# Nanobody variants against an archaeal KaiC domain-containing protein

The target was a KaiC domain-containing protein from Archaeoglobi.

Target sequence: MKLVKTGILPLDTQLGGGMPAGSVVSVFEEPGAGADVLSYHFTVEGATHGENVFYLATDDSSEEIREYINLYFDLDEAVWENITLLSLRASMQQEEGEKDAKDFLRKTIYDPIGGIKTILSHEEFERVVINNFTYFLANYPIEDVIALIDVLSNYAKRNQSVVMLLVTKGMFDPRTETTVKHYSDGVIELTLKEVENEVQRRLKVVKFKGILVPKAILRYELTDKGIKMESVMRVL

Starting nanobody, numbered sequentially along the chain: QLQLVESGGGLVQAGGSLRLSCTASGSSVRMGWFRQGPGKEREFVAVIKWLVGNKYYVDSVKGRFTISRDNAKNTLYLQMNSLKSEDTAVYYCAAKLKSDRGFAYWGKGTRVTVSS

A model of the two together, with the target as the first chain:
């Protein structure tokens, strides 16, 4: 079984070396827990090893995502060439460039699901990130979201890739969240817990098909080098 | 297989401009320019993603060089402005197909000489 590393050693160790290729993993976060930073680690791990990565942003421009990744990682342009970056937000790239690329972007903003399908048929990616999948939950009927997850799952299996979906907790009823978790091969939860005037960030692997799910909760910090993760949760 | 033919090289004075072209025999997912100067190893110059139009440049050419393409003609361009003597090189067009990790297809190159 091919394993796809998150790029965060304690998490990869807990997963038995990484995530099984052919998986859809959903990352459910409380606001401020840093799911985007986790997605940057995942992206950079692939791109620095020559893997092709598709990164879709719904809430940030392509320029902003590039700036955010560069806050934590000093990537050469040669590494950036492995990352296909698309945003549903207005950007300088959207106003400049070739007419057909601008037309594709405008069409994709109008029909994001269609745009995703077009990109995935155009190029083979070892890693796909959707930041933030909450956009689809908010703007589409649940049956269309399930169909999208099925498309992504079939793509992942066919290409032996991993698709990471970021989801903001607490925006939808529990049935909607349970539905997304049910159709995901893996589920990671990022939570904030207030302990003695400090906020602790905690990661739990809720399930992952094909892995013996460990019971340990991992504590982490958001630093200027990204996520710094501890091996075992203890009292504090 | 995919064939790439560069053109537009030549002799130009420092501070001048030159436009390189590369015609491809078919479609690709990523095209770029590389160069090899006298006694040096080949280096990355610029790349463009075919569908989404993402562009990336080596730091030494940012602001001076512009990569572009004409999809209808399967043609890649490199507009080189404010040329310097260190830009003297053979410039190669390269392409990556759907499942390749790196650039697998290369042209024979076009020579650019920047005189002082």
């Amino acid at each position: 079984m091919k394993l796809v590393k998150t790029g965060i050693l304690p998490l990869d160790t807990q997963l038995g070396g990484g995530m099984p290729a052919g998986s859809v993993v959903s990352v459910f976060e409380e606001p401020g827990a840093g799911a985007d930073v986790l997605s940057y680690h995942f992206t950079v791990e692939g791109a620095t090893h020559g893997e092709n990565v598709f990164y879709l942003a719904t809430d940030d421009s392509s320029e902003e995502i590039r700036e955010y990744i560069n806050l934590y990682f000093d990537l050469d342009e040669a590494v950036w060439e492995n990352i296909t970056l698309l945003s549903l937000r207005a950007s300088m790239q959207q106003e400049e460039g070739e007419k057909d690329a601008k037309d594709f972007l405008r069409k994709t903003i109008y029909d994001p699901i269609g745009g995703i399908k077009t990109i995935l048929s155009h190029e083979e990616f070892e890693r796909v990130v959707i930041n933030n999948f909450t956009y689809f939950l908010a703007n589409y009927p649940i049956e269309d979201v399930i169909a999208l997850i099925d498309v992504l799952s079939n793509y992942a299996k066919r290409n032996q890739s991993v698709v990471m979906l970021l989801v903001t907790k607490g925006m939808f009823d529990p049935r909607t969240e349970t539905t997304v978790k049910h159709y995901s091969d893996g589920v990671i939860e990022l939570t904030l817990k207030e302990v003695e005037n400090e906020v602790q960030r905690r990661l739990k692997v809720v399930k992952f098909k094909g892995i013996l799910v460990p019971k340990a909760i991992l504590r982490y910090e958001l630093t200027d080098k990204g996520i710094k993760m501890e091996s075992v949760m203890r009292v504090l | 297989q995919l064939q790439l033919v560069e053109s537009g090289g030549g002799l130009v004075q420092a501070g001048g401009s030159l436009r390189l072209s590369c015609t491809a025999s078919g479609s690709s997912v990523r095209m770029g320019w590389f160069r090899q100067g006298p006694g040096k190893e080949r280096e990355f110059v610029a790349v463009i993603k075919w569908l989404v139009g993402n562009k990336y440049y080596v730091d030494s050419v940012k602001g001076r060089f512009t990569i572009s393409r004409d999809n209808a003609k399967n043609t890649l361009y490199l507009q080189m402005n404010s040329l310097k003597s260190e830009d003297t090189a053979v410039y190669y067009c390269a392409a990556k197909l759907k499942s390749d990790r790196g650039f697998a297809y290369w042209g024979k190159g076009t020579r650019v000489t920047v005189s002082s």

All structures described here, and all gains, losses and neutral effects, were computed rather than measured.

(1) Mutating Y to R at position 56 of the starting design, the first template, was predicted to impair binding. The tyrosine, just past CDR2, had rested against target R66, E77, W80 and E81 and hydrogen-bonded to the backbone of target I83. Arginine kept none of these contacts and brought its positive charge close to target R66. Lost packing and charge repulsion probably both contributed, and the template was retained.

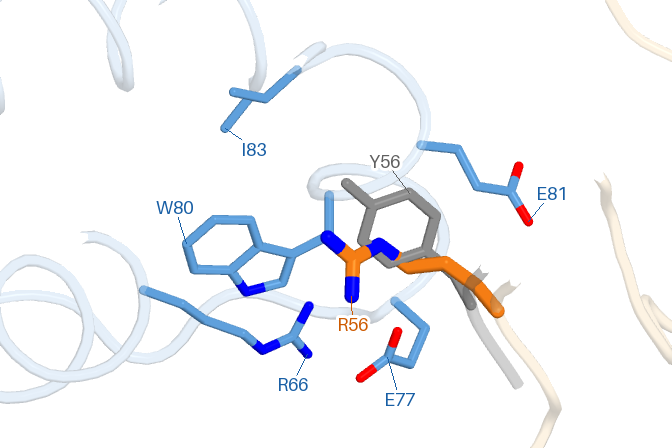
Y to R at position 56 beside target R66, E77, W80, E81 and I83, with the old side chain gray, the new one orange and target residues blue. These views use one predicted model apiece and draw its polar contacts as dashes; the discussion ignores those that don't recur across predictions.

(2) A variant combining N to R at position 54, in CDR2, with Y to W at position 56 ranked far lower than the template. The asparagine had formed a hydrogen bond to the backbone of target L85, along the same strand that the tyrosine contacted. The variant could not be placed reliably on the target, so there were no new contacts to interpret, and neither mutation could be blamed alone.

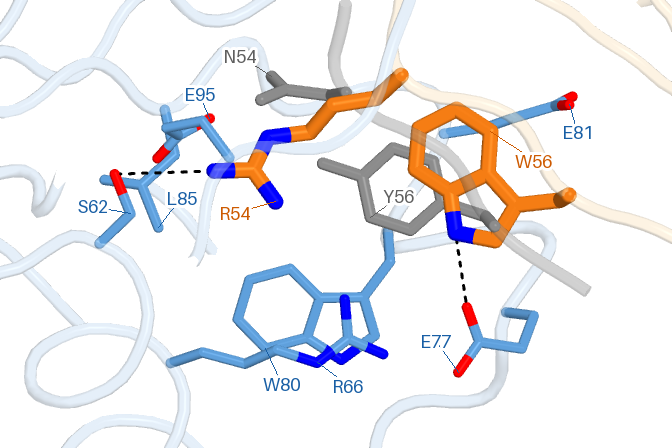
N to R at position 54 and Y to W at position 56, with target residues including R66, E77, W80, E81 and L85.

(3) With V to R at position 29 in CDR1 and S to N at position 99 in CDR3, the design was inferior by the score. Valine had lain against target H122 and E123. Arginine stayed against H122 and bonded to its backbone but left E123, while position 99 only grazed target E124 in either form. Farther away, binder R69 lost its hold on target E98 and D100, which may have outweighed the new hydrogen bond.

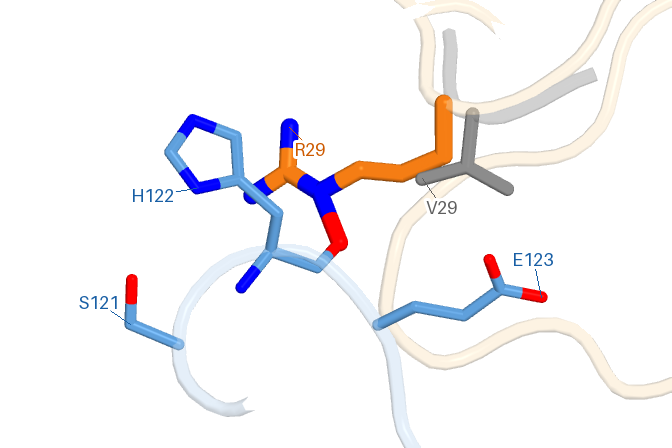
V to R at position 29, near target S121, H122 and E123.

(4) Two CDR1 mutations, S to P at position 28 and R to K at position 30, were together predicted to improve binding. Proline, like serine, made only marginal contact with target H122. Arginine had reached target N52, E123 and the backbone of E81; lysine kept the backbone hydrogen bond and exchanged the others for a salt bridge with E81. That charge pairing may have suited the site, or proline may have stiffened the loop, but the effects were not separated. Both mutations entered the template.

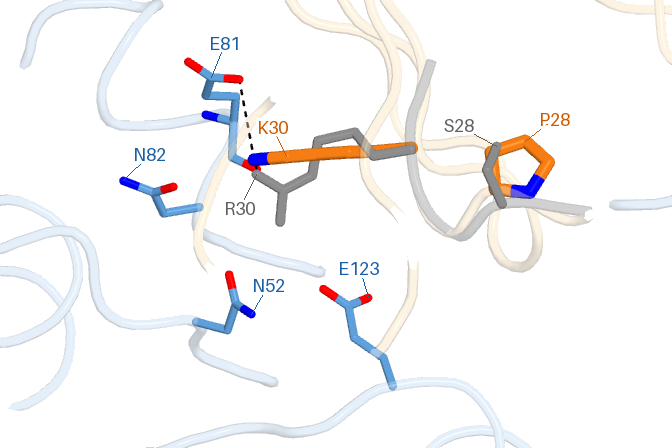
S to P at position 28 and R to K at position 30, with target N52, E81, N82 and E123.

(5) The variant carrying V to L at position 52 in CDR2 and L to G at position 97 in CDR3 ranked higher. Valine had touched target T84 and I119, whereas the longer leucine reached a wholly hydrophobic group, target L86, F104 and L105. Position 97 had no persistent target contact before or after. Better burial of nonpolar surface was a plausible cause, although glycine could have acted through the shape of its loop. The pair was carried forward.

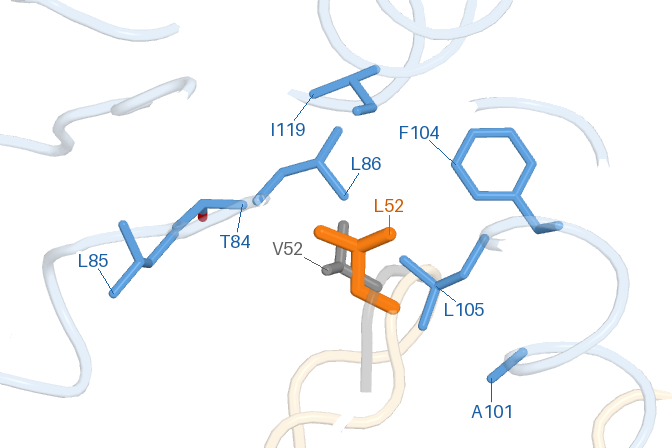
V to L at position 52, among target residues including T84, L86, F104, L105 and I119.

(6) Changing K to Y at position 96, at the base of CDR3, gave a variant that ranked worse. The lysine's salt bridge with target E123 was replaced by a hydrogen bond from tyrosine to target N52. Binder K49 took up a salt bridge with E123, but binder V29 and K30 each lost a contact. A bulky neutral ring appeared to be a poor substitute for a positive charge beside this acidic loop.

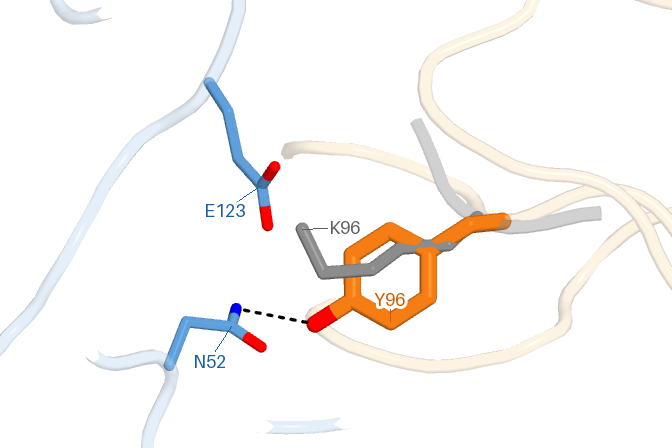
K to Y at position 96, with target N52 and E123.

(7) L to Y at position 52, together with F to H at position 103 in CDR3, was predicted to impair binding severely. Tyrosine kept leucine's contacts with target L86 and F104, traded L105 for T84 and I119, and hydrogen-bonded to target E123. Position 103 lost only a glancing contact with target E81. These local changes did not explain so large a decline. Binder K30, F44 and K49 lost contacts with target E77 or E81, suggesting a wider disturbance that either mutation could have caused.

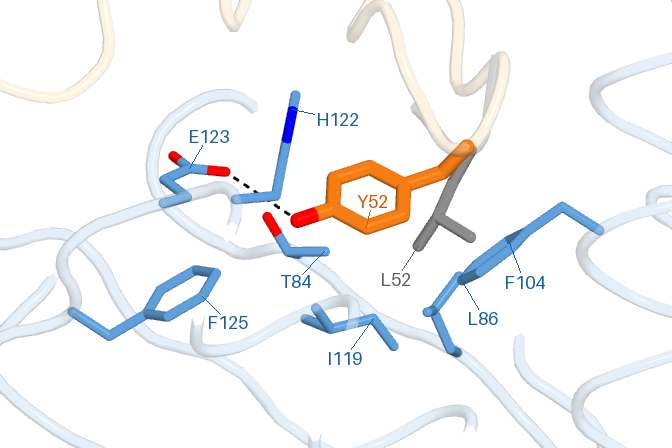
L to Y at position 52, with target residues including T84, L86, F104, I119 and E123.

(8) The mutation K to I at position 98, in CDR3, ranked lower than the template. Lysine had stretched along target H122, E123 and E124, hydrogen-bonding to the backbone of target S121 while its own backbone paired with that of E124. Isoleucine still touched H122 and E123 but made neither bond. Nonpolar contact alone seemed insufficient where this target helix gave way to a loop.

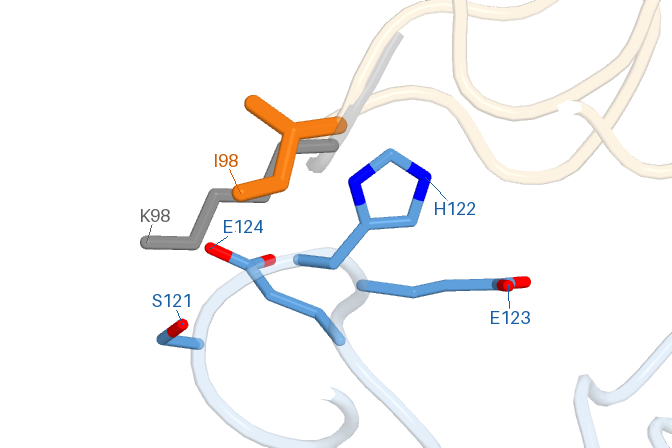
K to I at position 98, alongside target S121, H122, E123 and E124.

(9) A variant with G to V at position 53, in CDR2, was inferior by the score. Glycine had scarcely reached target A101, and valine now sat against it. However, neighbouring binder L52 withdrew from target L86, and binder R69 exchanged its backbone hydrogen bond to target E98 for a salt bridge. The turn may have needed the small size or backbone freedom of glycine more than it needed another contact.

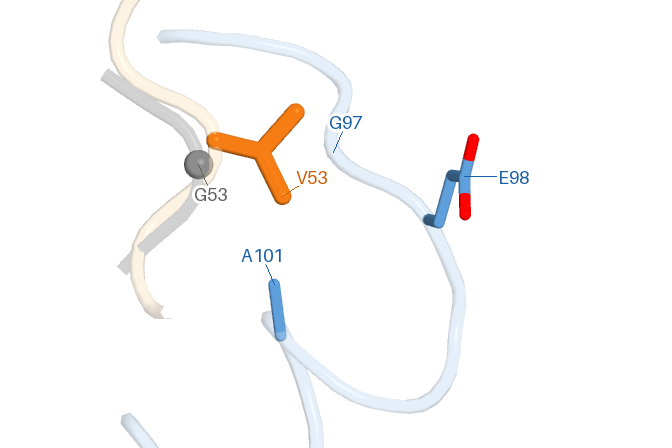
G to V at position 53, near target G97, E98 and A101.

(10) When P to T at position 28 was combined with K to S at position 55, at the end of CDR2, the design ranked far worse. Position 28 remained at the fringe of target H122, but serine could not replace the lysine's salt bridge with target E98. Binder F44 and Y57 also lost their contacts with target E77. Removal of the charge, loosening of CDR1, or both could have been responsible.

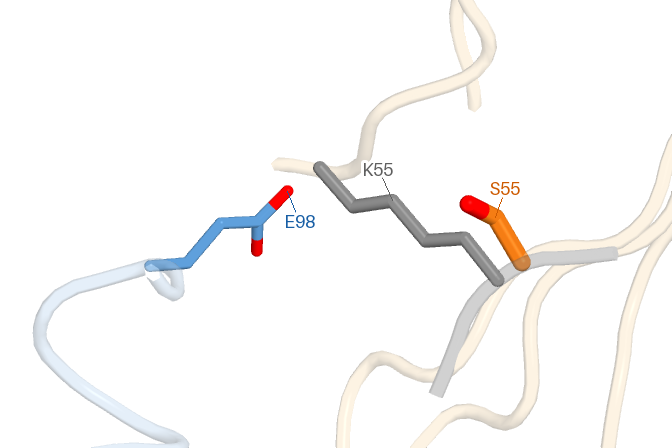
K to S at position 55, with target E98.

(11) Pairing K to Y at position 96 with S to K at position 99 was predicted to impair binding greatly. The salt bridge to target E123 disappeared, and tyrosine only brushed target N52. In this template serine had hydrogen-bonded to target E124, yet the new lysine found no lasting partner despite its complementary charge. Binder K98 also lost its backbone pairing with E124. The decline exceeded that of variant 6, which implied an added cost from the mutation at position 99.

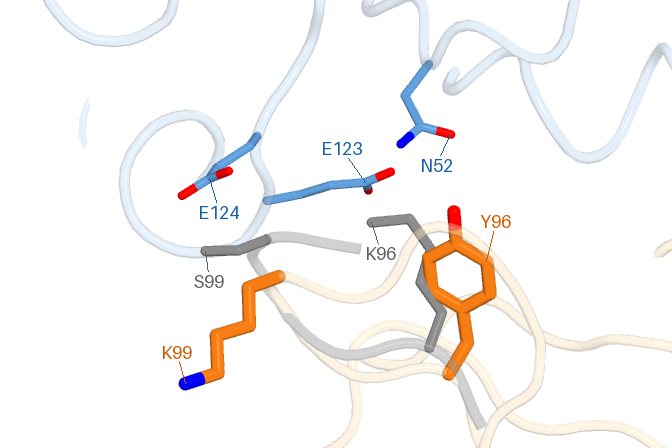
K to Y at position 96 and S to K at position 99, with target N52, E123 and E124.

(12) With K to V at position 98, the design ranked worse. Valine lost the lysine's hydrogen bonds to target S121 and E124 and made only faint contact with H122 and E124. Taken with variant 8, this suggested that short, branched hydrophobic side chains could not reproduce the combination of a long flexible stem and a polar tip.

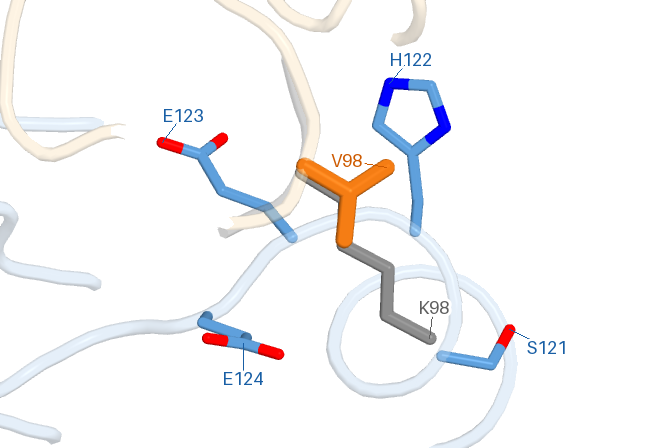
K to V at position 98, alongside target S121, H122, E123 and E124.

(13) Mutating N to Q at position 54 produced a variant superior by the score. The asparagine had lost its hydrogen bond to the backbone of target L85 in variant 5 and now only skimmed target L85 and Q93. Glutamine restored that bond, probably because its additional methylene let the amide reach the strand. Binder L52 lost contact with target L86, an apparently tolerable cost. This variant became the template.

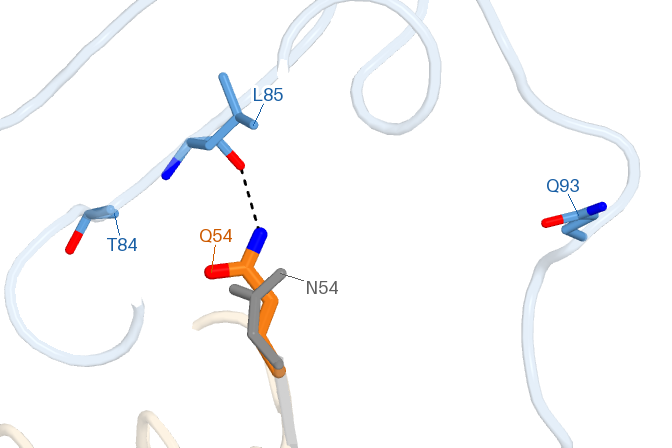
N to Q at position 54, near target T84, L85 and Q93.

(14) The combination of Y to H at position 56 and R to N at position 101, in CDR3, ranked far lower. Histidine preserved the packing against target W80 and E81 and hydrogen-bonded to E77, but binder F44 and Y57 lost their hold on that glutamate. Arginine had formed salt bridges with target E51 and E126, lain against G50 and made hydrogen bonds to H49 and N52. Asparagine retained only slight contact with G50 and E126. Two patches were thus disturbed at once, and the loss could not be assigned to either alone.

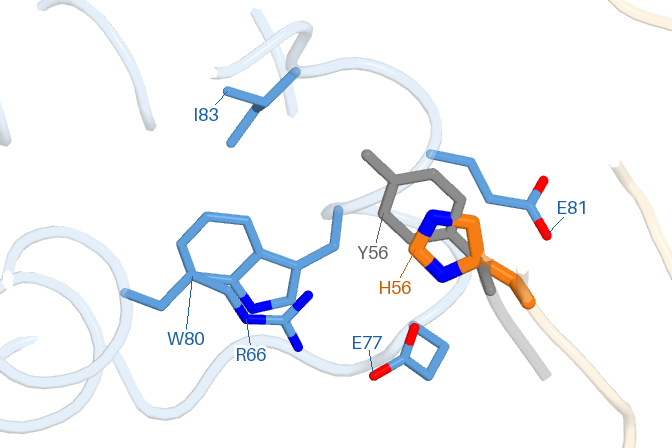
Y to H at position 56, with target R66, E77, W80, E81 and I83.

(15) R to K at position 101 left predicted binding essentially unchanged. Lysine kept the bond from its backbone to target N52 but none of the arginine's other contacts, including the salt bridges with target E51 and E126. Binder K98 also lost its backbone pairing with target E124. The contacts did not account for this neutral result; those interactions may have mattered little while a positive charge remained nearby. The template kept its arginine.

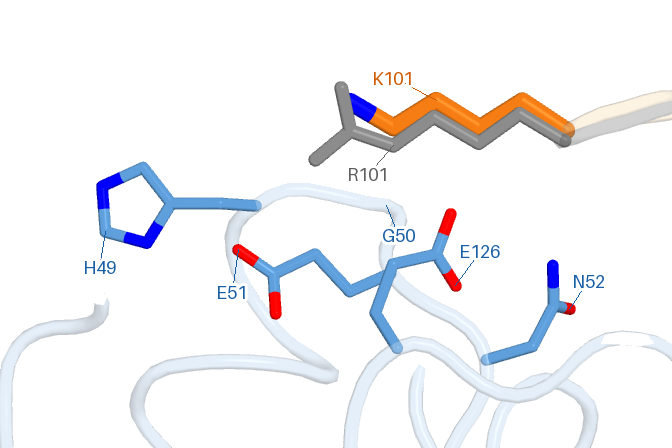
R to K at position 101, with target H49, G50, E51, N52 and E126.

The best design was variant 13, which ranked far higher than the start and had a confidently predicted interface. It carried S to P at position 28, R to K at position 30, V to L at position 52, N to Q at position 54 and L to G at position 97.

Final sequence: QLQLVESGGGLVQAGGSLRLSCTASGSPVKMGWFRQGPGKEREFVAVIKWLLGQKYYVDSVKGRFTISRDNAKNTLYLQMNSLKSEDTAVYYCAAKGKSDRGFAYWGKGTRVTVSS

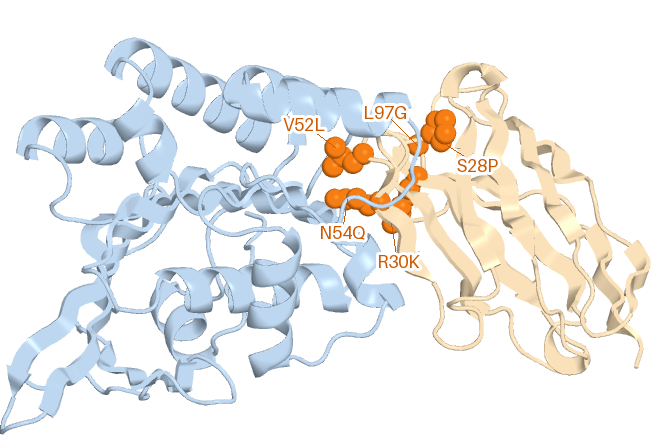
The whole final complex, with the target pale blue, the binder pale orange and side chains that differ from the start as orange spheres.

Against this target, the predictions favored a binder that matched a hydrophobic patch and the acidic residues around it. Binder L51 and L52 covered target F104, with L51 extending to I119 and H122. Beside them, glycine was preferred to valine at position 53, and glutamine at position 54 supplied an amide long enough to reach the backbone of target L85. Binder Y56 laid an aromatic ring against target E77, W80 and E81, supported by binder F44, V47, K49 and Y57.

Around this centre, the predictions favored lysines at binder positions 30, 96 and 98, facing target E81, E123 and the stretch from S121 to E124, respectively. Serine suited position 99, and either arginine or lysine served at position 101. The evidence for binder P28, K30, L52, K55 and G97 came only from paired mutations and was less certain. The predictions disfavored arginine at position 56 beside target R66, tyrosine in place of the charge at position 96, and branched hydrophobic residues at position 98. A new local contact often failed to help when established contacts were lost elsewhere.